Biochemist: The target is NudJ, a phosphatase from Gammaproteobacteria. Its site spans a helix, neighboring strands and nearby loops, and the binder is a 119-residue nanobody.

Target sequence: MTFCPHNTVAVVVEQPAELKTPGDITQRFLIVEEISDGRQVFNQPAGHLEKGETLLQAALRETLEETAWQISLTGCLGQYQYTSPDNGECYLRTCFVGRALSHDPALKLDADIVQTHWLSQQELQQRQAELRSPLVMQVINDYLQGRVYPLNSVQHID

Starting nanobody: QVQLVESGGGLVQAGGSLRLSCAASGSTSNPIGQGWYRQAPGKQRELVATIFRSGKTNYADSVKGRFTISRDNAKNTVYLQMNSLKPEDTAVYYCRHLVLGSYGTEDYWGQGTQVTVSS

The two are predicted to dock like this:
């Protein structure tokens, strides 16, 4: 079998102001609580690139399917490579920044999704042992440091 | 862009069946989700059924077991088979396509087709 890394996407979506209580300035992020190998873990909306879609489209699709949020993409955090110590699988993850547009709570989430959360950096740190991978926190830290590139850093060539 | 044309509505007795169709035409589309919503007079529009690109489906509790969403990708057509119809199902039914754009999801809606279920 030829080496074939997992080509994946993820999205950082910051909680929109209309979902906050007045005066709450805490930055919180859209986080998916899911079941993986019988355990509940926390991750950004994320998943594999599928045939026939661009990386940007995969990010939109995964966010919709896992959280029922429609978003628009506003930036790119870059590509993160991670080899899981549990199974030796290599993940190439292109991470984007998205703005929450609308939520359709009637949409049924994937069976493995327990629920979604809006969590701060500190709340994620407190759950570090439950994060799907080290990428979850790394991506949030990079976002908070302002390491956001223009969307055209990822190009689809027809 | 994408144009959606619903058909198959009409008047039917309680307990009967109808099959709604939604044909998509126009420029190329890349639907992520396709579905049906309905709106009864004086009520808010509500989800009836959705089918995602993956084939996964979502149904409102009020229609589970009675309605089935399906699609024929070769015909660019989405169907709603409605069985065991009740007067409460009376509404205008709207087809919806969620299409992936370059930077965000785009919504397309049909004009609606009336379904009337007599008691």
């Amino acid at each position: 079998m030829t080496f074939c890394p997992h080509n994946t996407v993820a999205v950082v979506v910051e909680q929109p102001a209309e979902l906050k209580t007045p005066g709450d300035i805490t930055q919180r992020f859209l986080i998916v609580e899911e079941i993986s190998d019988g355990r509940q873990v926390f991750n950004q909306p994320a998943g594999h690139l599928e045939k026939g879609e661009t990386l940007l489209q995969a990010a939109l699709r995964e966010t919709l399917e896992e959280t029922a949020w429609q978003i628009s993409l506003t930036g790119c955090l870059g590509q993160y490579q991670y080899t899981s110590p549990d199974n030796g699988e290599c993940y190439l993850r292109t991470c984007f920044v998205g703005r929450a547009l609308s939520h359709d709570p009637a949409l049924k989430l994937d069976a493995d999704i327990v629920q979604t959360h809006w969590l701060s950096q500190q709340e994620l740190q407190q759950r570090q042992a439950e994060l799907r991978s080290p990428l979850v926190m790394q991506v949030i830290n990079d976002y908070l440091q302002g390491r956001v590139y223009p969307l055209n850093s990822v190009q689809h060539i027809d | 862009q994408v144009q959606l044309v619903e058909s198959g509505g009409g008047l039917v007795q309680a307990g009967g069946s109808l099959r709604l169709s939604c044909a998509a035409s126009g420029s190329t589309s890349n639907p992520i989700g396709q579905g049906w919503y309905r709106q009864a007079p004086g009520k808010q529009r509500e989800l009836v059924a959705t089918i995602f690109r993956s084939g996964k489906t979502n149904y409102a509790d009020s229609v589970k077991g009675r309605f089935t969403i399906s699609r024929d990708n070769a015909k660019n057509t989405v169907y709603l088979q409605m069985n065991s119809l009740k007067p409460e199902d009376t509404a205008v039914y709207y087809c919806r396509h969620l299409v992936l754009g370059s930077y965000g999801t785009e919504d397309y809606w049909g004009q609606g087709t009336q379904v009337t279920v007599s008691s």

Structural biologist: Both the structures and the effects on binding are computed, and neither has been tested experimentally. Numbering runs sequentially along each chain, with no antibody scheme.

Biochemist: Could N58D, in CDR2, cost the binder some of its grip?

Structural biologist: Yes, the predicted grip loosens. N58 hydrogen-bonds to the backbone of target A106 and rests against K108, whereas aspartate has no reliable placement. Losing the amide's hydrogen-bond donor may be the reason. The starting design remains the running best.

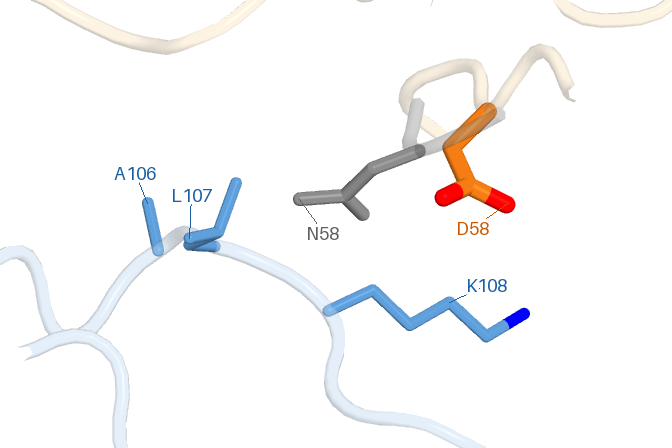
N58D beside target A106, L107 and K108, with the old side chain gray, the new one orange and target residues blue. Dashes in these pictures mark polar contacts in a single prediction; only those that persist from model to model count as bonds in the text.

Biochemist: Where does the G101P variant, in CDR3, stand relative to the running best?

Structural biologist: Far behind in predicted binding. G101 only grazes target Q57 and L60, and the proline's position is uncertain. Its ring may forbid a loop shape that glycine allows.

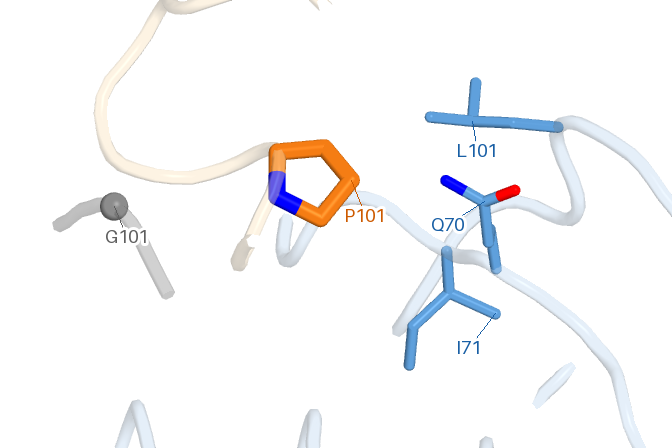
G101P laid onto the earlier design's pose, with target Q70, I71 and L101.

Biochemist: Suppose I32E were present in CDR1. Would this be a poorer binder?

Structural biologist: No, it is predicted to be about as good. I32 sits against target R61 and L64 on the helix. Glutamate keeps the R61 contact but approaches the like-charged E65, while binder L98 gains contact with target L64 and Q70. These changes may cancel, and the mutation is not kept.

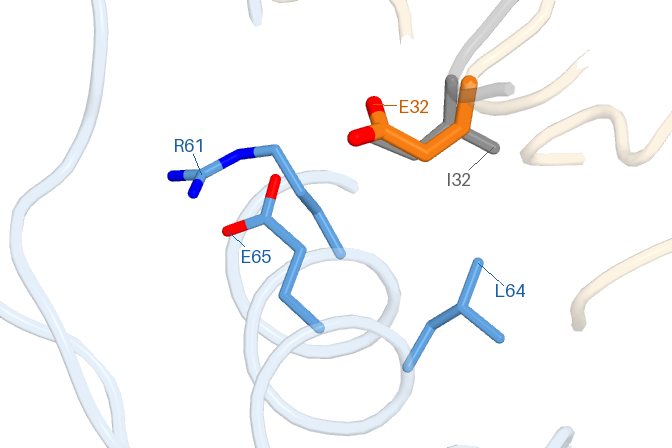
I32E with target R61, L64 and E65.

Biochemist: Does I32F strengthen binding?

Structural biologist: Yes, predicted binding strengthens greatly, making this the running best. Phenylalanine keeps target R61 and L64 and also reaches E65 and L109, so the ring probably fills the space between helix and loop better. Binder N30 and L100 gain contacts with target Q57, and binder F52 shifts from target L107 to L109. The gain comes despite binder K56 losing its salt bridge to target D110, and binder N58 its contact with target K108.

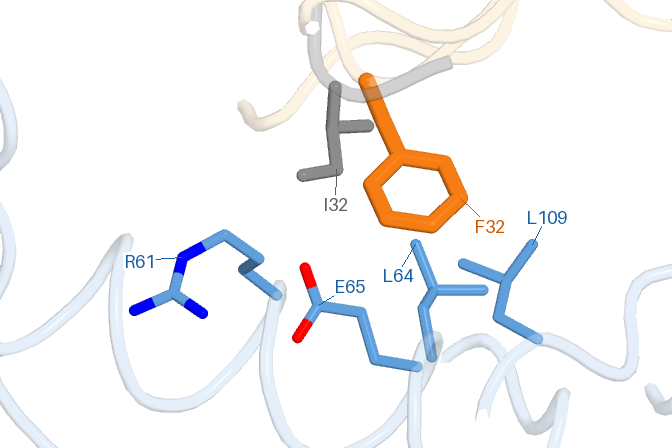
I32F with target R61, L64, E65 and L109.

Biochemist: Could L100S, in CDR3, loosen the binder's hold?

Structural biologist: Yes, the modeled hold loosens sharply. L100 lies along target Q57, L60 and R61, and its backbone hydrogen-bonds to Q57. Serine cannot be placed with confidence, and is probably too small and polar to cover that stretch of helix.

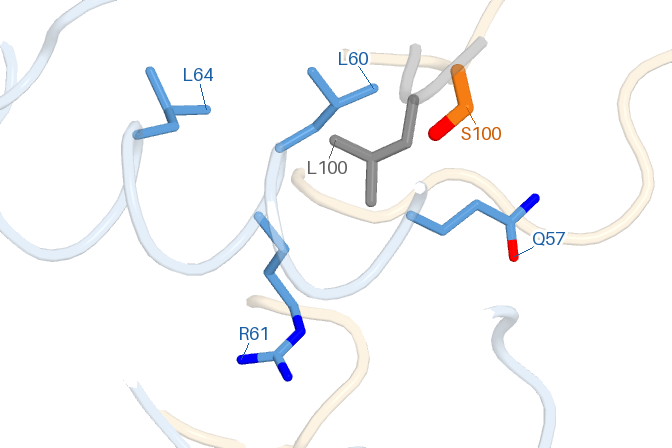
L100S with target Q57, L60, R61 and L64.

Biochemist: How does the F32N variant compare with the running best?

Structural biologist: It falls far behind in predicted binding. The ring's contacts with target R61, L64, E65 and L109 give way to an uncertain arrangement. Since glutamate roughly matches isoleucine here, polarity alone seems an incomplete explanation; the loss of a broad packing surface probably matters.

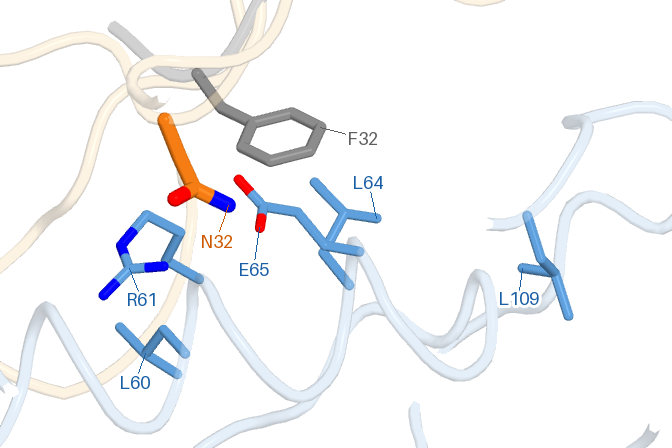
F32N with target L60, R61, L64, E65 and L109.

Biochemist: Suppose the binder carried G101E. Would it bind less well?

Structural biologist: Yes, it is predicted to bind much less well. Glutamate, like glycine, hardly meets target Q57 and L60. Binder T105 gains a hydrogen bond to target Q70, but binder F32 and F52 lose target L109, and binder D107 stops packing against Q70. The damage may be indirect, through an altered loop shape.

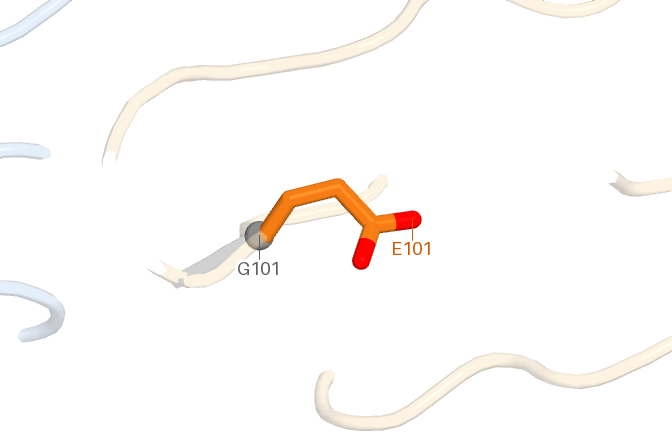
G101E, with no target residue close enough to be drawn.

Biochemist: Does G104V, also in CDR3, make binding stronger?

Structural biologist: Yes, computed binding improves, and V104 joins F32 in the running best. Glycine only brushes target L60, I71 and S72, while valine settles against S72, although binder Y103 loses target L56. Valine favors extended backbones, which may suit a segment that pairs with the target's strand.

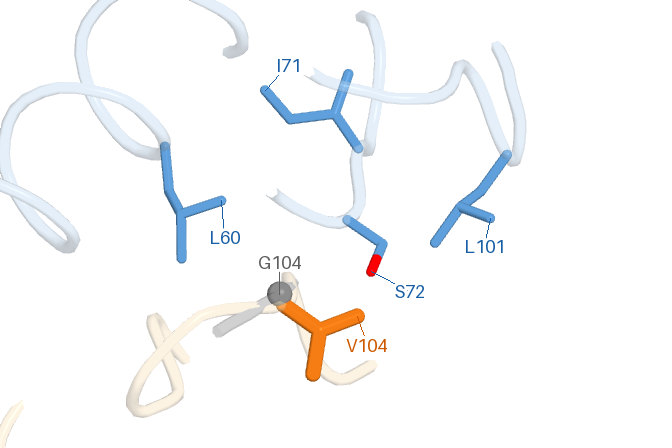
G104V with target L60, I71, S72 and L101.

Biochemist: Could K56R, in CDR2, cost any grip?

Structural biologist: No, the predicted grip stays about as before. K56 has no persistent target contact in the running best, and arginine makes none either. Exchanging these positive side chains appears to matter little, so lysine stays.

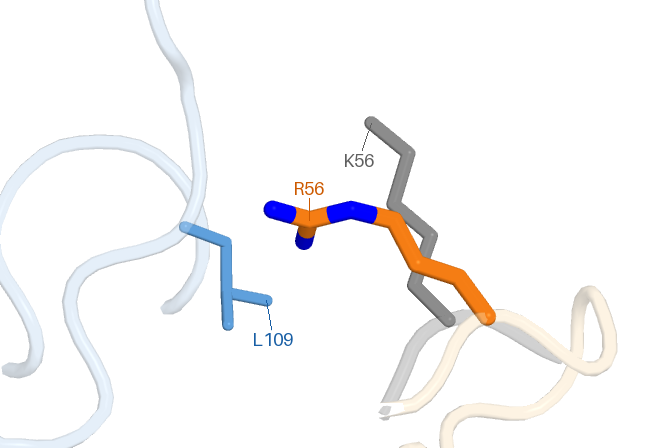
K56R with target L109.

Biochemist: Where does R53W, in the same loop, stand against the running best?

Structural biologist: Behind it in modeled binding. R53 forms a salt bridge with target E53, despite lying near the positive R61. Tryptophan finds no lasting contact, suggesting that the bridge is worth more than relief from that repulsion.

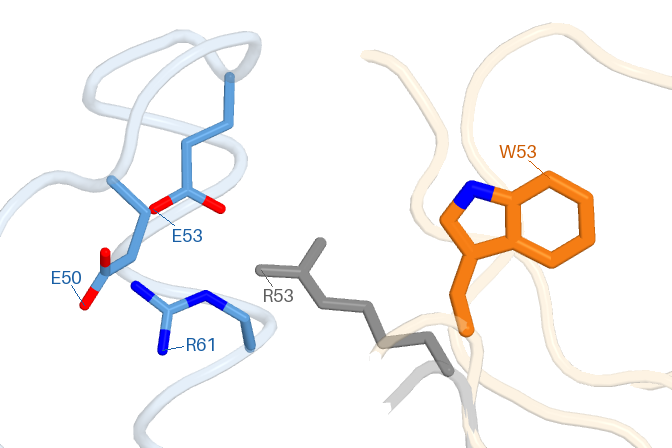
R53W with target E50, E53 and R61.

Biochemist: Suppose T105Y were present in CDR3. Would the binder be poorer?

Structural biologist: Yes, far poorer by prediction. T105 touches target L64 and Q70 and pairs backbone to backbone with I71. Tyrosine adds packing and a hydrogen bond at target L60, but the pairing disappears, as do contacts elsewhere, including the bond from binder Y37 to target D104. Its bulk may push the strands out of alignment.

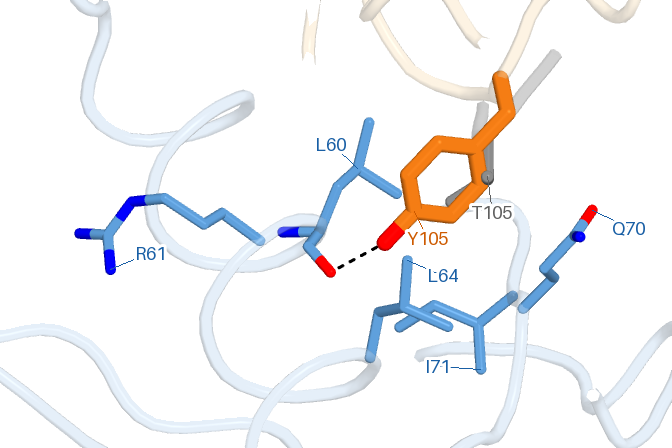
T105Y with target L60, R61, L64, Q70 and I71.

Biochemist: Does T105Q strengthen binding?

Structural biologist: No, predicted binding gets much weaker. Glutamine hydrogen-bonds to the backbones of target L60 and I71, yet the backbone-to-backbone pairing is again absent, and binder D107 loses its hold on target Q70. New hydrogen bonds apparently cannot replace the original geometry.

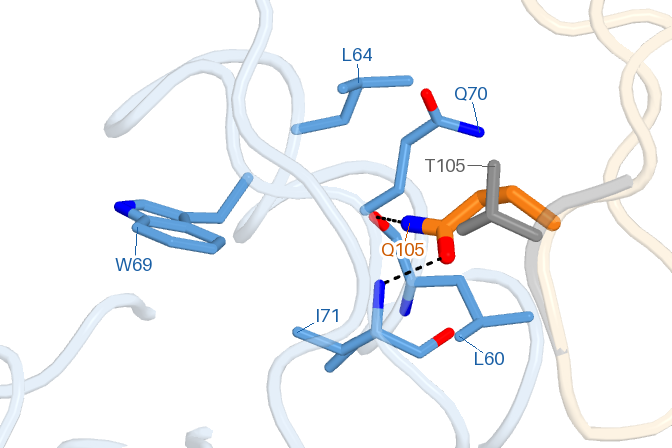
T105Q with target L60, L64, W69, Q70 and I71.

Biochemist: Could G101M weaken the binder's grip?

Structural biologist: Yes, the computed grip loosens. Methionine skims target Q57 and L60 just as glycine does, while target Q70 gains a hydrogen bond from binder R96 and loses packing from binder D107. These contacts don't clearly explain the result. Taken with proline and glutamate, it suggests the loop needs glycine's backbone freedom.

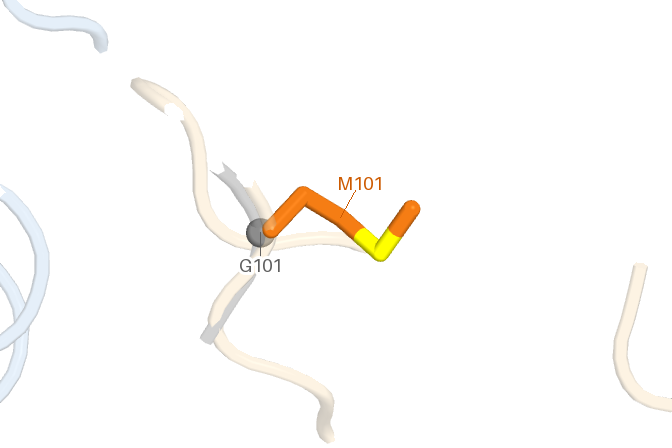
G101M, with no target residue near enough to be drawn.

Biochemist: Where does the F52R variant, in CDR2, stand relative to the running best?

Structural biologist: Ahead in predicted binding, so it becomes the running best. By now F52 has no stable target contact. Arginine forms salt bridges with target E65 and D110 and hydrogen-bonds to the backbone of K108, so its reach and charge seem well matched to this acidic patch. Binder L47 also gains contact with target L107, and binder T105 another hydrogen bond to target I71.

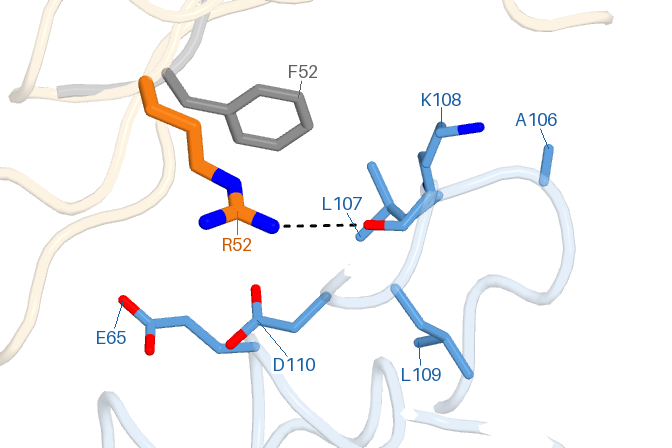
F52R with target E65, A106, L107, K108, L109 and D110.

Biochemist: Suppose CDR3 carried D107F. Would that make a poorer binder?

Structural biologist: Yes, a much poorer one is predicted. Phenylalanine still touches target Q70 but cannot make aspartate's hydrogen bond to it. Binder Y37, L47 and L98 lose contacts too, although binder K56 regains its bridge to target D110. The polar link may help seat the wider interface.

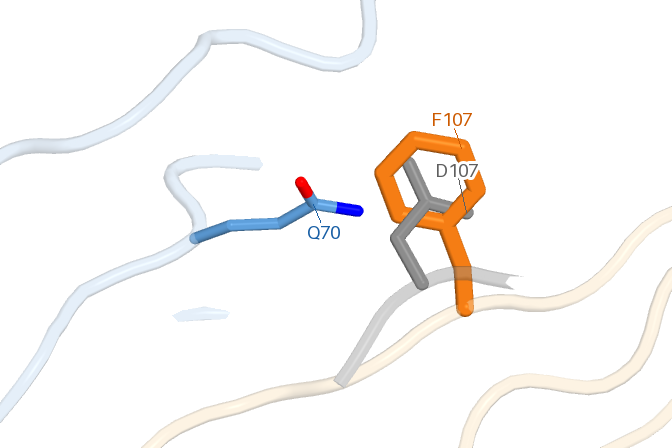
D107F with target Q70.

Biochemist: Does T105I improve binding?

Structural biologist: No, modeled binding weakens. Isoleucine lies against target L60 and L64 but gives up Q70 and the hydrogen bonds to I71. It branches like threonine, so branching alone seems insufficient. All three replacements are larger and lose the backbone pairing, which suggests that threonine's compact, hydroxyl-bearing side chain fits best.

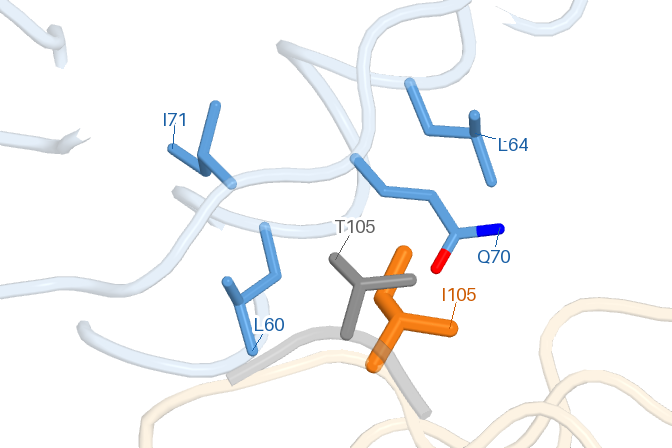
T105I with target L60, L64, Q70 and I71.

Biochemist: Could D107E cost the binder some grip?

Structural biologist: No, the expected grip is about the same. Glutamate preserves both the hydrogen bond and the packing with target Q70, and binder L98 picks up target L64. Either acidic side chain seems to serve, and aspartate stays.

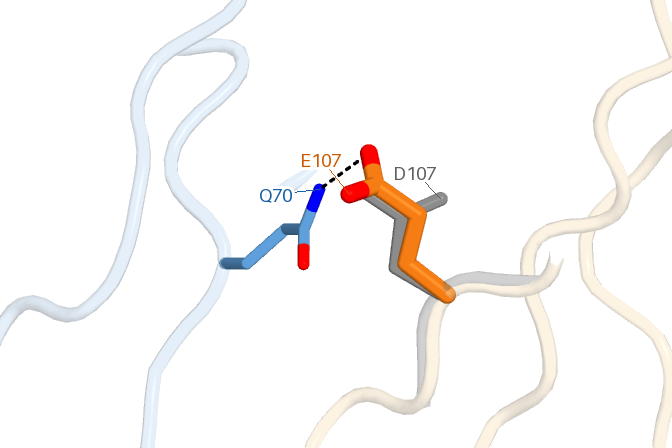
D107E with target Q70.

Biochemist: Which design is best overall?

Structural biologist: The one carrying I32F, G104V and F52R. It is predicted to bind far better than the start, and its interface is modeled with confidence.

Final nanobody: QVQLVESGGGLVQAGGSLRLSCAASGSTSNPFGQGWYRQAPGKQRELVATIRRSGKTNYADSVKGRFTISRDNAKNTVYLQMNSLKPEDTAVYYCRHLVLGSYVTEDYWGQGTQVTVSS

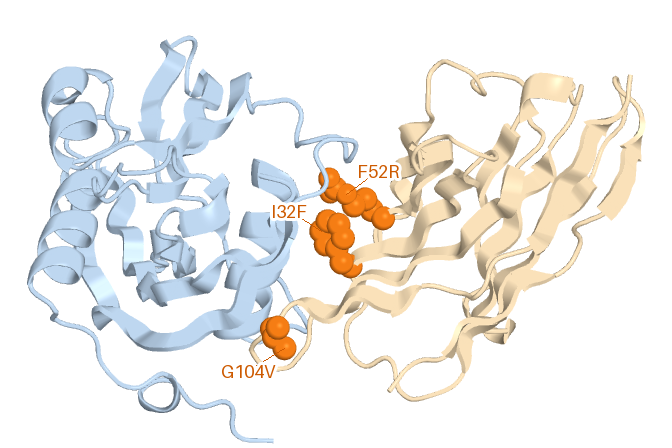
The whole final complex, with the target pale blue, the binder pale orange and the side chains changed by I32F, F52R and G104V as orange spheres.

Biochemist: What does this target want from a binder?

Structural biologist: The predictions favor hydrophobic cover for its helix: an aromatic ring at binder position 32 over target R61, L64 and E65, and leucine at binder position 100 along target Q57, L60 and R61. They favor arginines at binder positions 52 and 53, the first facing target E65 and D110 and the second target E53.

Along the target's strand, they favor backbone pairing from binder Y103 and T105 to target L73 and I71, with valine at binder position 104 and threonine kept at 105. Binder position 107 suits an acidic hydrogen-bond partner for target Q70, while 58 does better as asparagine than aspartate, and 56 accepts lysine or arginine.

They argue against small polar side chains at binder positions 32 and 100, larger ones at 105, and aromatic replacements for the charges at 53 and 107. They also favor leaving binder G101 alone, even though it scarcely meets the target.